The target was a putative pre-16S rRNA nuclease from Bacteroidota.

Target sequence: MGRIIAIDYGRKRTGIAATDILQMIANGVATVPSGEVVKYLSDYISREPVDLFVVGLRKQMNNEPSENMKYVEAFVTHLKRTIPSIPVTYYDERFTSVLAHKAMLEGGLKKKKRQDKGLVDEISAVIILQAYLESKKYQL

Starting nanobody, numbered sequentially along the chain: EVQLVESGGGLVQPGRSLTLSCAASGFISSYNRVGWYRQAPGKQRELVAAIVNDKPGYADSVKGRFTISRDNAKNSIYLQMNSLRPEDTALYYCAARKSSSGKGYWGQGTQVTVSS

Folding the sequences together gives this model.
Amino acid sequence: MGRIIAIDYGRKRTGIAATDILQMIANGVATVPSGEVVKYLSDYISREPVDLFVVGLRKQMNNEPSENMKYVEAFVTHLKRTIPSIPVTYYDERFTSVLAHKAMLEGGLKKKKRQDKGLVDEISAVIILQAYLESKKYQL
Amino acid sequence: EVQLVESGGGLVQPGRSLTLSCAASGFISSYNRVGWYRQAPGKQRELVAAIVNDKPGYADSVKGRFTISRDNAKNSIYLQMNSLRPEDTALYYCAARKSSSGKGYWGQGTQVTVSS
């Protein structure tokens, strides 16, 4: 058993969070340029056991793709090709508390902290991962 | 399903030792992942020590000072904490999980305070 990695993929920057090896808690790991994410994850998995990549995904409420969705899908295609040994799943942010938590995070940050885009991206990845872990608690 | 109850926390001077205990109400032997976590004020909860498939592992900050063990006959998990430092001050939690996609379980925590 290894860690679960959550990825909040953006056009320019991507936030990354990971669980501990017991998959009990979620912590921020890094924010990286989006063009470097697959290389970063390749390096990460060489040092740490990883069971699953969880990629945050938003569709519009009418179930149509958002503008960001095609960039996420292209990223996931690249990730699966490069690291085929580790499964990838999407986490649908529309029907969970993730969107509400992200909105409160952005609205609650002081102006100076909001200018630290890396911090926001890491926290967003942690929120996705925490929501994923909580959804597993209720499935069995 | 398991319920976990920690005990053994307290106030101790730097350099001293404490043993934390975690009593389980279900069969802890069914859980091949057990561990101790801690959360200091203002910080994120962190894994301190774990036993995964009977192999112990430790965070770098406690390696050589802390020892995790389990006793399936007593249905308990232990954390021996030696050479305690002020930065070890935290609420300590016991946790257990099966290897597959099963539930993880937490105790309520026991406070350890290291201060002169």

All structures and binding effects described here were predicted by computation, and none was measured.

The first trial changed Gly104 to Met in the binder's CDR3, where the glycine had only grazed target Met24. The substitution was predicted to be very harmful. The variant could not be placed reliably on the target, perhaps because the loop needed glycine's backbone freedom.

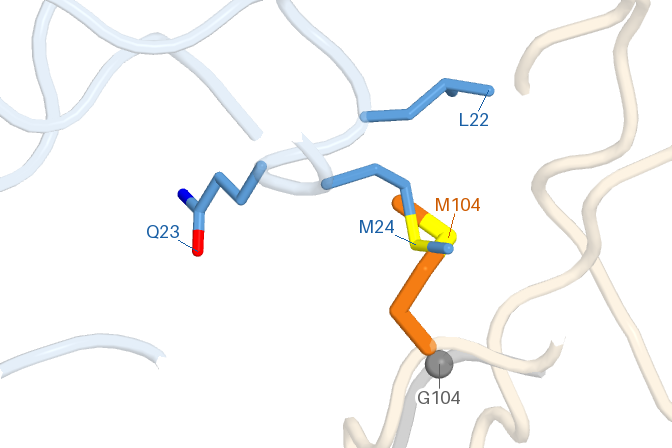
Gly104 to Met, overlaid on the earlier pose near target Leu22, Gln23 and Met24, with the old residue gray, the new one orange and the target blue. These views use one predicted model apiece and draw its polar contacts as dashes; the discussion ignores those that don't recur across predictions.

The second trial combined Arg33 to Phe in CDR1 with Ser99 to Ile and Ser101 to Glu in CDR3. Arg33 had rested against target Met1 and Leu22, while the serines had brushed Met1 and Lys136, respectively. A predicted loss followed. No dependable binding arrangement emerged, and no single substitution could be blamed.

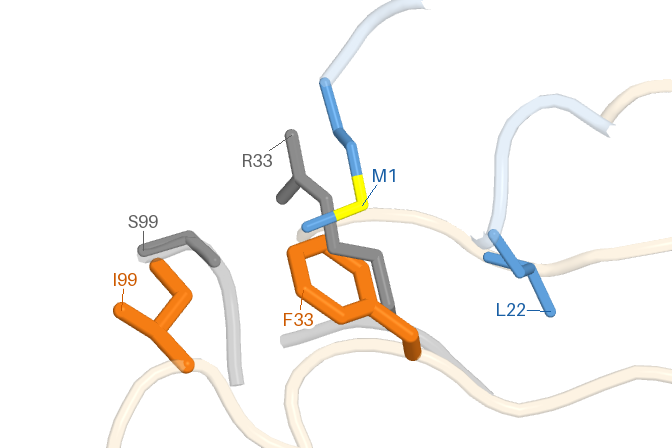
Arg33 to Phe and Ser99 to Ile, with target Met1 and Leu22.

In the third trial, Lys103 to Tyr accompanied Gly104 to Ala. The lysine had made marginal contact with target Lys137 and Leu140, and the glycine with Met24. The pair was predicted to be harmful. Its position on the target was uncertain, leaving no contacts to interpret.

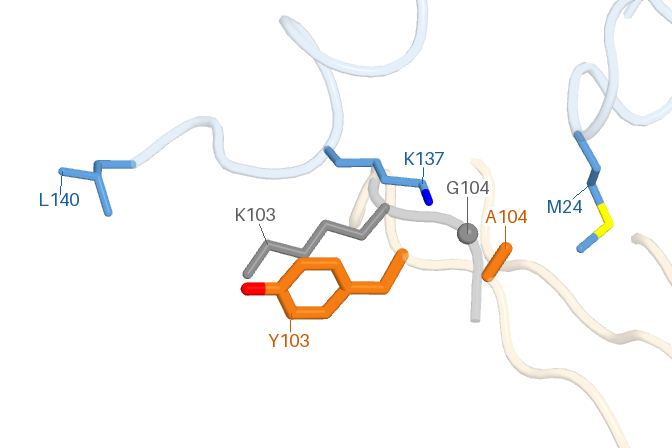
Lys103 to Tyr and Gly104 to Ala, with target Met24, Lys137 and Leu140.

The fourth trial changed Val34 to Leu in CDR1 and Ser101 to Trp, replacing residues that had skimmed target Leu22 and Lys136, respectively. These substitutions were predicted to be harmless but were not kept. Leu34 still only grazed target Leu22, and Trp101 just reached target Gln139, so the added bulk probably buried little surface.

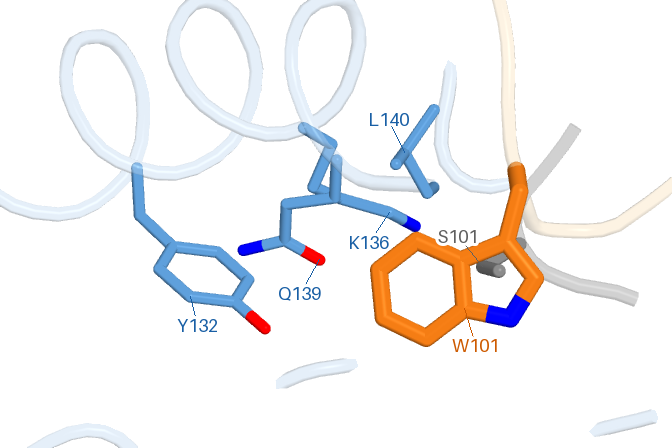
Ser101 to Trp, with target Tyr132, Lys136, Gln139 and Leu140.

Arg33 to Val, in the fifth trial, shortened the side chain lying against target Met1 and Leu22. Predicted binding scarcely changed, and the starting design remained the running best. Valine retained only the Leu22 contact. In the framework, Gln44 lost its hydrogen bond to target Asn27 while staying against it, and Leu47 shifted from target Asp20 to Leu22. Arginine's charge appeared dispensable here.

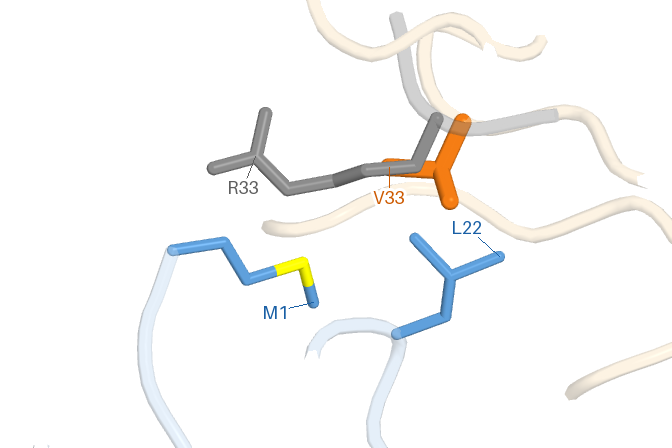
Arg33 to Val, with target Met1 and Leu22.

The sixth trial changed Gly102 to Trp at a CDR3 position that had made no consistent contact with the target. This brought a predicted gain and became the running best. The tryptophan lay against target Ile4 and Gln23 and the helix residues Leu133, Lys136 and Lys137. Its broad ring probably suited the aliphatic side chains and the hydrocarbon stems of the lysines. Binder Leu47 and Val52 also gained contacts with target Leu22 and Met1, respectively.

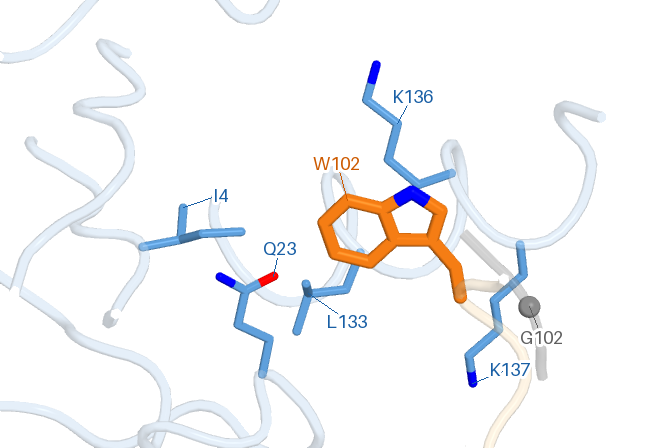
Gly102 to Trp, with the old binder overlaid on the new pose beside target Ile4, Gln23, Leu133, Lys136 and Lys137.

With Trp102 in place, the seventh trial changed only Gly104 to Ala, at the edge of target Met24. The predicted loss was large. Alanine settled against Met24 while binder Arg97 lost its contact there, and binder Ala50 picked up target Ile21. Even a methyl group may have displaced the arginine or strained the loop.

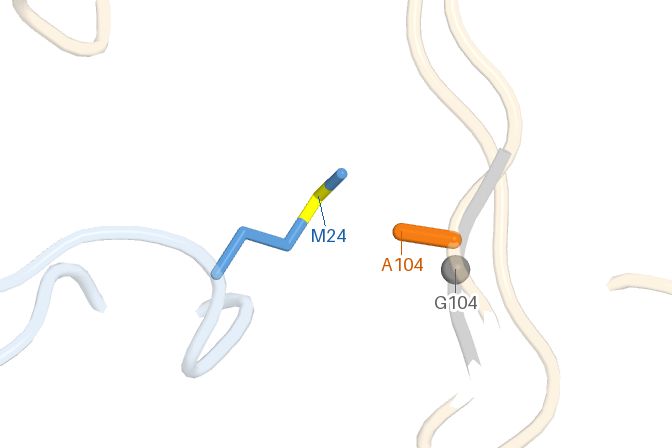
Gly104 to Ala, with target Met24.

The eighth trial changed Ala50 to Met in CDR2, where alanine had sat against target Leu22. The substitution was predicted to be harmless and was not carried forward. Methionine covered target Ile21 as well as Leu22, but binder Leu47 left Ile21 and binder Gln44 lost its hydrogen bond to target Asn27. These changes may have cancelled out.

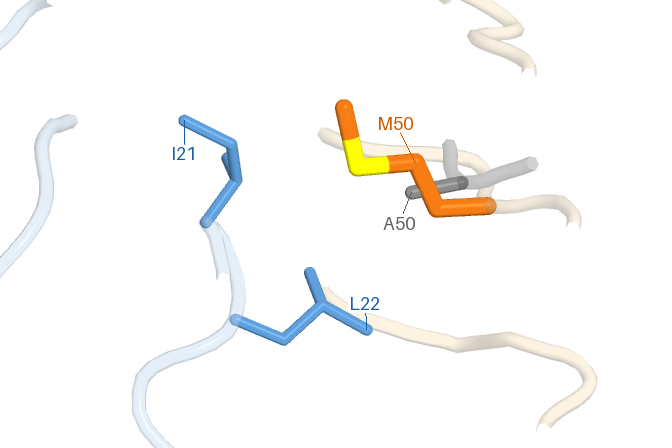
Ala50 to Met, with target Ile21 and Leu22.

The ninth trial joined Ala50 to Glu with Arg97 to Leu and Tyr105 to Ile in CDR3. Ala50 had contacted target Leu22, and Arg97 had hydrogen-bonded to that residue's backbone while leaning on target Met24, which Tyr105 grazed. The combination was predicted to be very harmful, and no reliable complex was obtained. A charge beside a nonpolar patch and removal of the hydrogen-bonding group were both plausible causes.

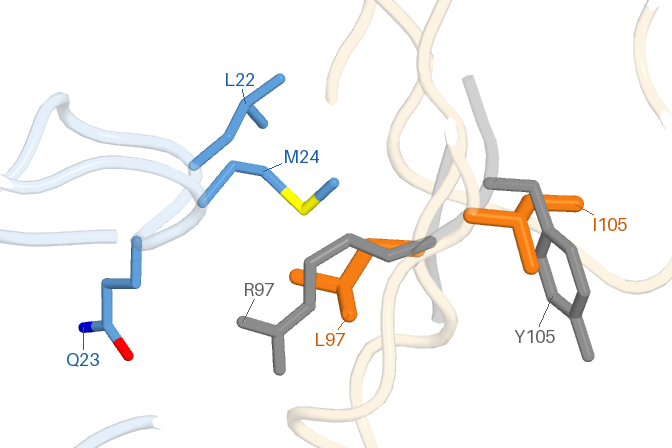
Arg97 to Leu and Tyr105 to Ile, with target Leu22, Gln23 and Met24.

In the tenth trial, Ala50 to Ile and Tyr105 to Phe altered the contact with target Leu22 and the faint one with Met24. A large predicted loss resulted, with no well-defined placement. Since methionine had been tolerated at position 50, isoleucine's branching was a likelier problem than its size, although the missing tyrosine hydroxyl could also have mattered.

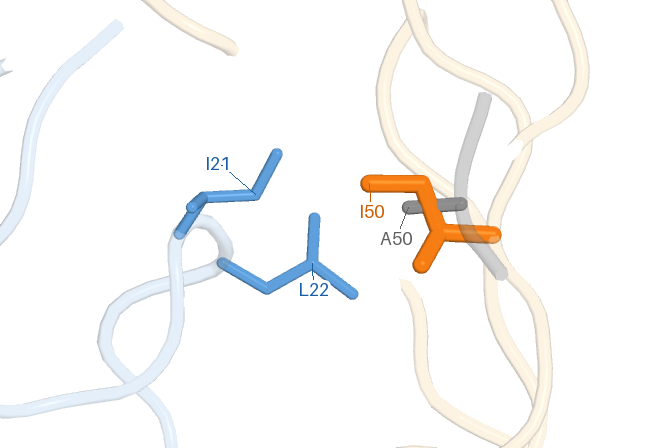
Ala50 to Ile, with target Ile21 and Leu22.

The eleventh trial changed Arg33 to Leu, Arg97 to Trp and Trp102 to Glu. Between them, the arginines had engaged target Met1, Leu22 and Met24, while Trp102 had covered the patch around target Ile4 and Leu133. The set was predicted to be severely harmful. The binder found no convincing position, possibly because it had lost both the Arg97 hydrogen bond and the Trp102 packing.

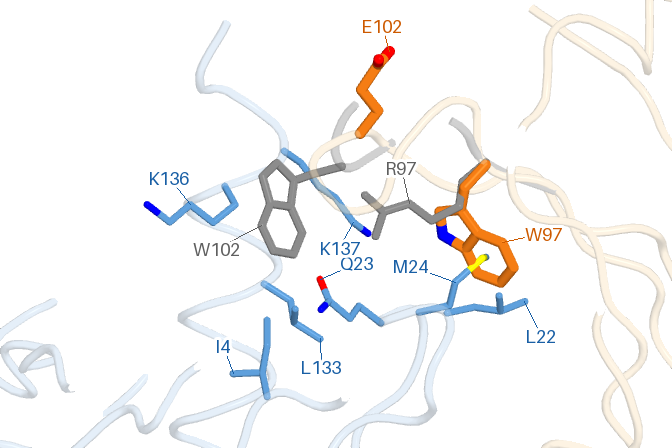
Trp102 to Glu and Arg97 to Trp, overlaid on the earlier pose near target Ile4, Leu22, Met24 and Leu133.

The twelfth trial paired Arg33 to Leu with Val52 to Tyr in CDR2. Both old residues had touched target Met1, and the arginine also Leu22. Predicted to be helpful, the pair entered the running best. Leu33 preserved the arginine's contacts, and Tyr52 lay over target Ile21 and Leu22, although binder Leu47 lost Ile21. Better coverage of this nonpolar surface was a likely reason, but neither substitution was tested alone.

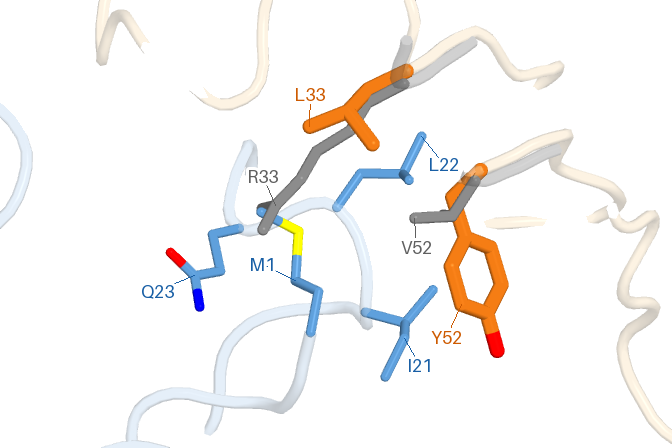
Arg33 to Leu and Val52 to Tyr, with target Met1, Ile21, Leu22 and Gln23.

The thirteenth trial comprised Tyr52 to Asp, Gly57 to His and Ser99 to Asp. Tyr52 had covered target Ile21 and Leu22, Gly57 in CDR2 had lacked a steady partner, and Ser99 had brushed target Met1. The result was a predicted gain, and all three were kept. Asp52 hydrogen-bonded to the target's Met1 backbone, His57 met Ile21, and Asp99 remained peripheral, while binder Tyr37 and Leu47 lost contact with target Leu22. Histidine may have replaced some of the tyrosine's packing as aspartate added a polar anchor, though their effects were not separated.

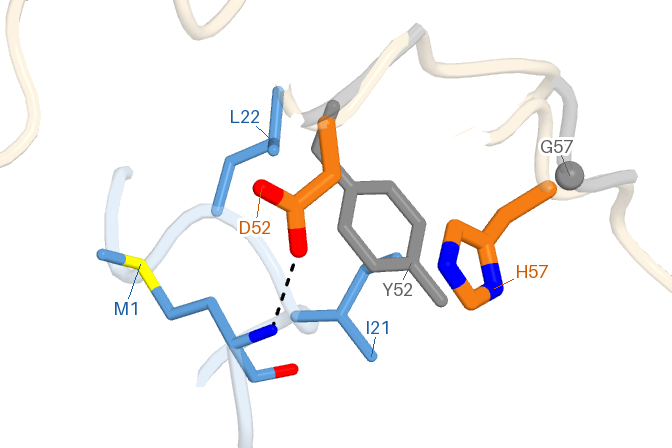
Tyr52 to Asp and Gly57 to His, with target Met1, Ile21 and Leu22.

Arg97 to Asn, in the fourteenth trial, replaced the residue that bonded to the target's Leu22 backbone and leaned on Met24. It was predicted to be very harmful. Yet asparagine kept both interactions. Binder Ala50 lost target Leu22, binder Tyr37 regained it, and Trp102 reached target Tyr132. These contacts did not explain so large a loss.

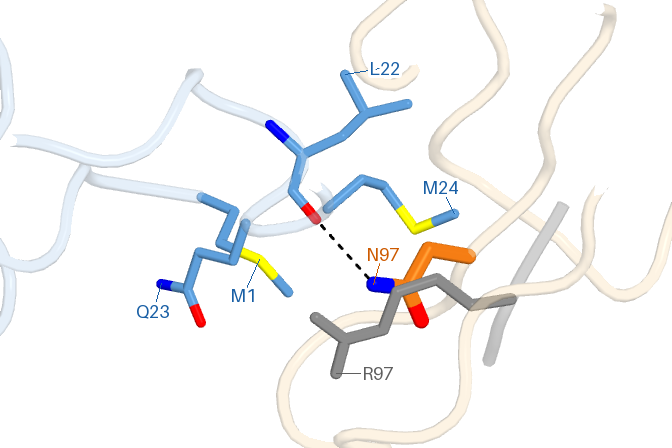
Arg97 to Asn, with target Met1, Leu22, Gln23 and Met24.

The fifteenth trial changed Gly104 to Trp, where the glycine still just touched target Met24. The outcome was a predicted loss. Trp104 pressed against target Met24 and Lys137, and binder Trp102 lost its contact with Lys137. Tryptophan cost less than alanine had, albeit in a different background, suggesting a need for glycine's backbone geometry more than a simple size limit.

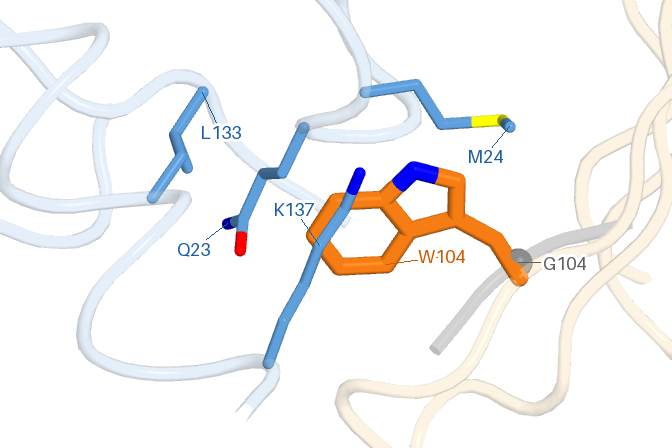
Gly104 to Trp, with target Gln23, Met24, Leu133 and Lys137.

The best design overall came from the thirteenth trial, with a confidently modelled interface and a large predicted gain over the start. Its net substitutions were Arg33 to Leu, Val52 to Asp, Gly57 to His, Ser99 to Asp and Gly102 to Trp.

Its sequence: EVQLVESGGGLVQPGRSLTLSCAASGFISSYNLVGWYRQAPGKQRELVAAIDNDKPHYADSVKGRFTISRDNAKNSIYLQMNSLRPEDTALYYCAARKDSSWKGYWGQGTQVTVSS

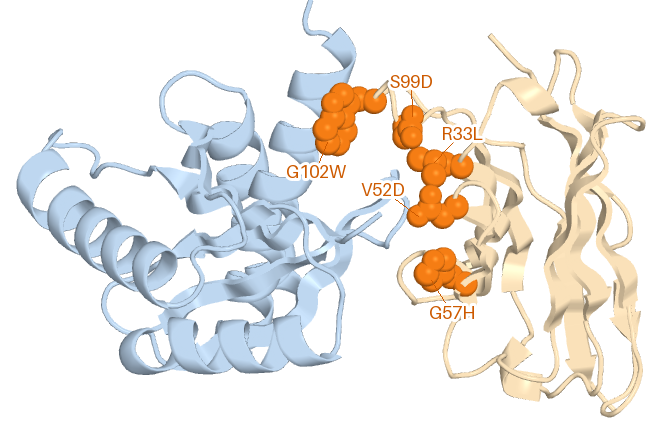
The whole final complex, with the target pale blue, the binder pale orange and side chains that differ from the start as orange spheres.

The predictions favored a binder that covered the largely nonpolar target stretch from Asp20 to Ile25 and reached the neighboring helix with a large aromatic residue, Trp102. They also favored Arg97 against the target's Leu22 backbone and Met24. The framework supplied much of the remaining interface: Tyr37 hydrogen-bonded to target Asp20 and joined Trp106 over target Met24 and Ile25, Leu47 lay on target Asp20 and Ile21, and the Arg45 backbone bonded to target Asn27. Around target Met1, Ile21 and Leu22, the preferred combination was aliphatic Leu33, small Ala50, a hydrogen-bond acceptor in Asp52 and the ring of His57. The changes to avoid were replacing Gly104 or Arg97, which brought a predicted loss in every variant tried, and, less certainly, placing a charged or β-branched side chain at binder position 50.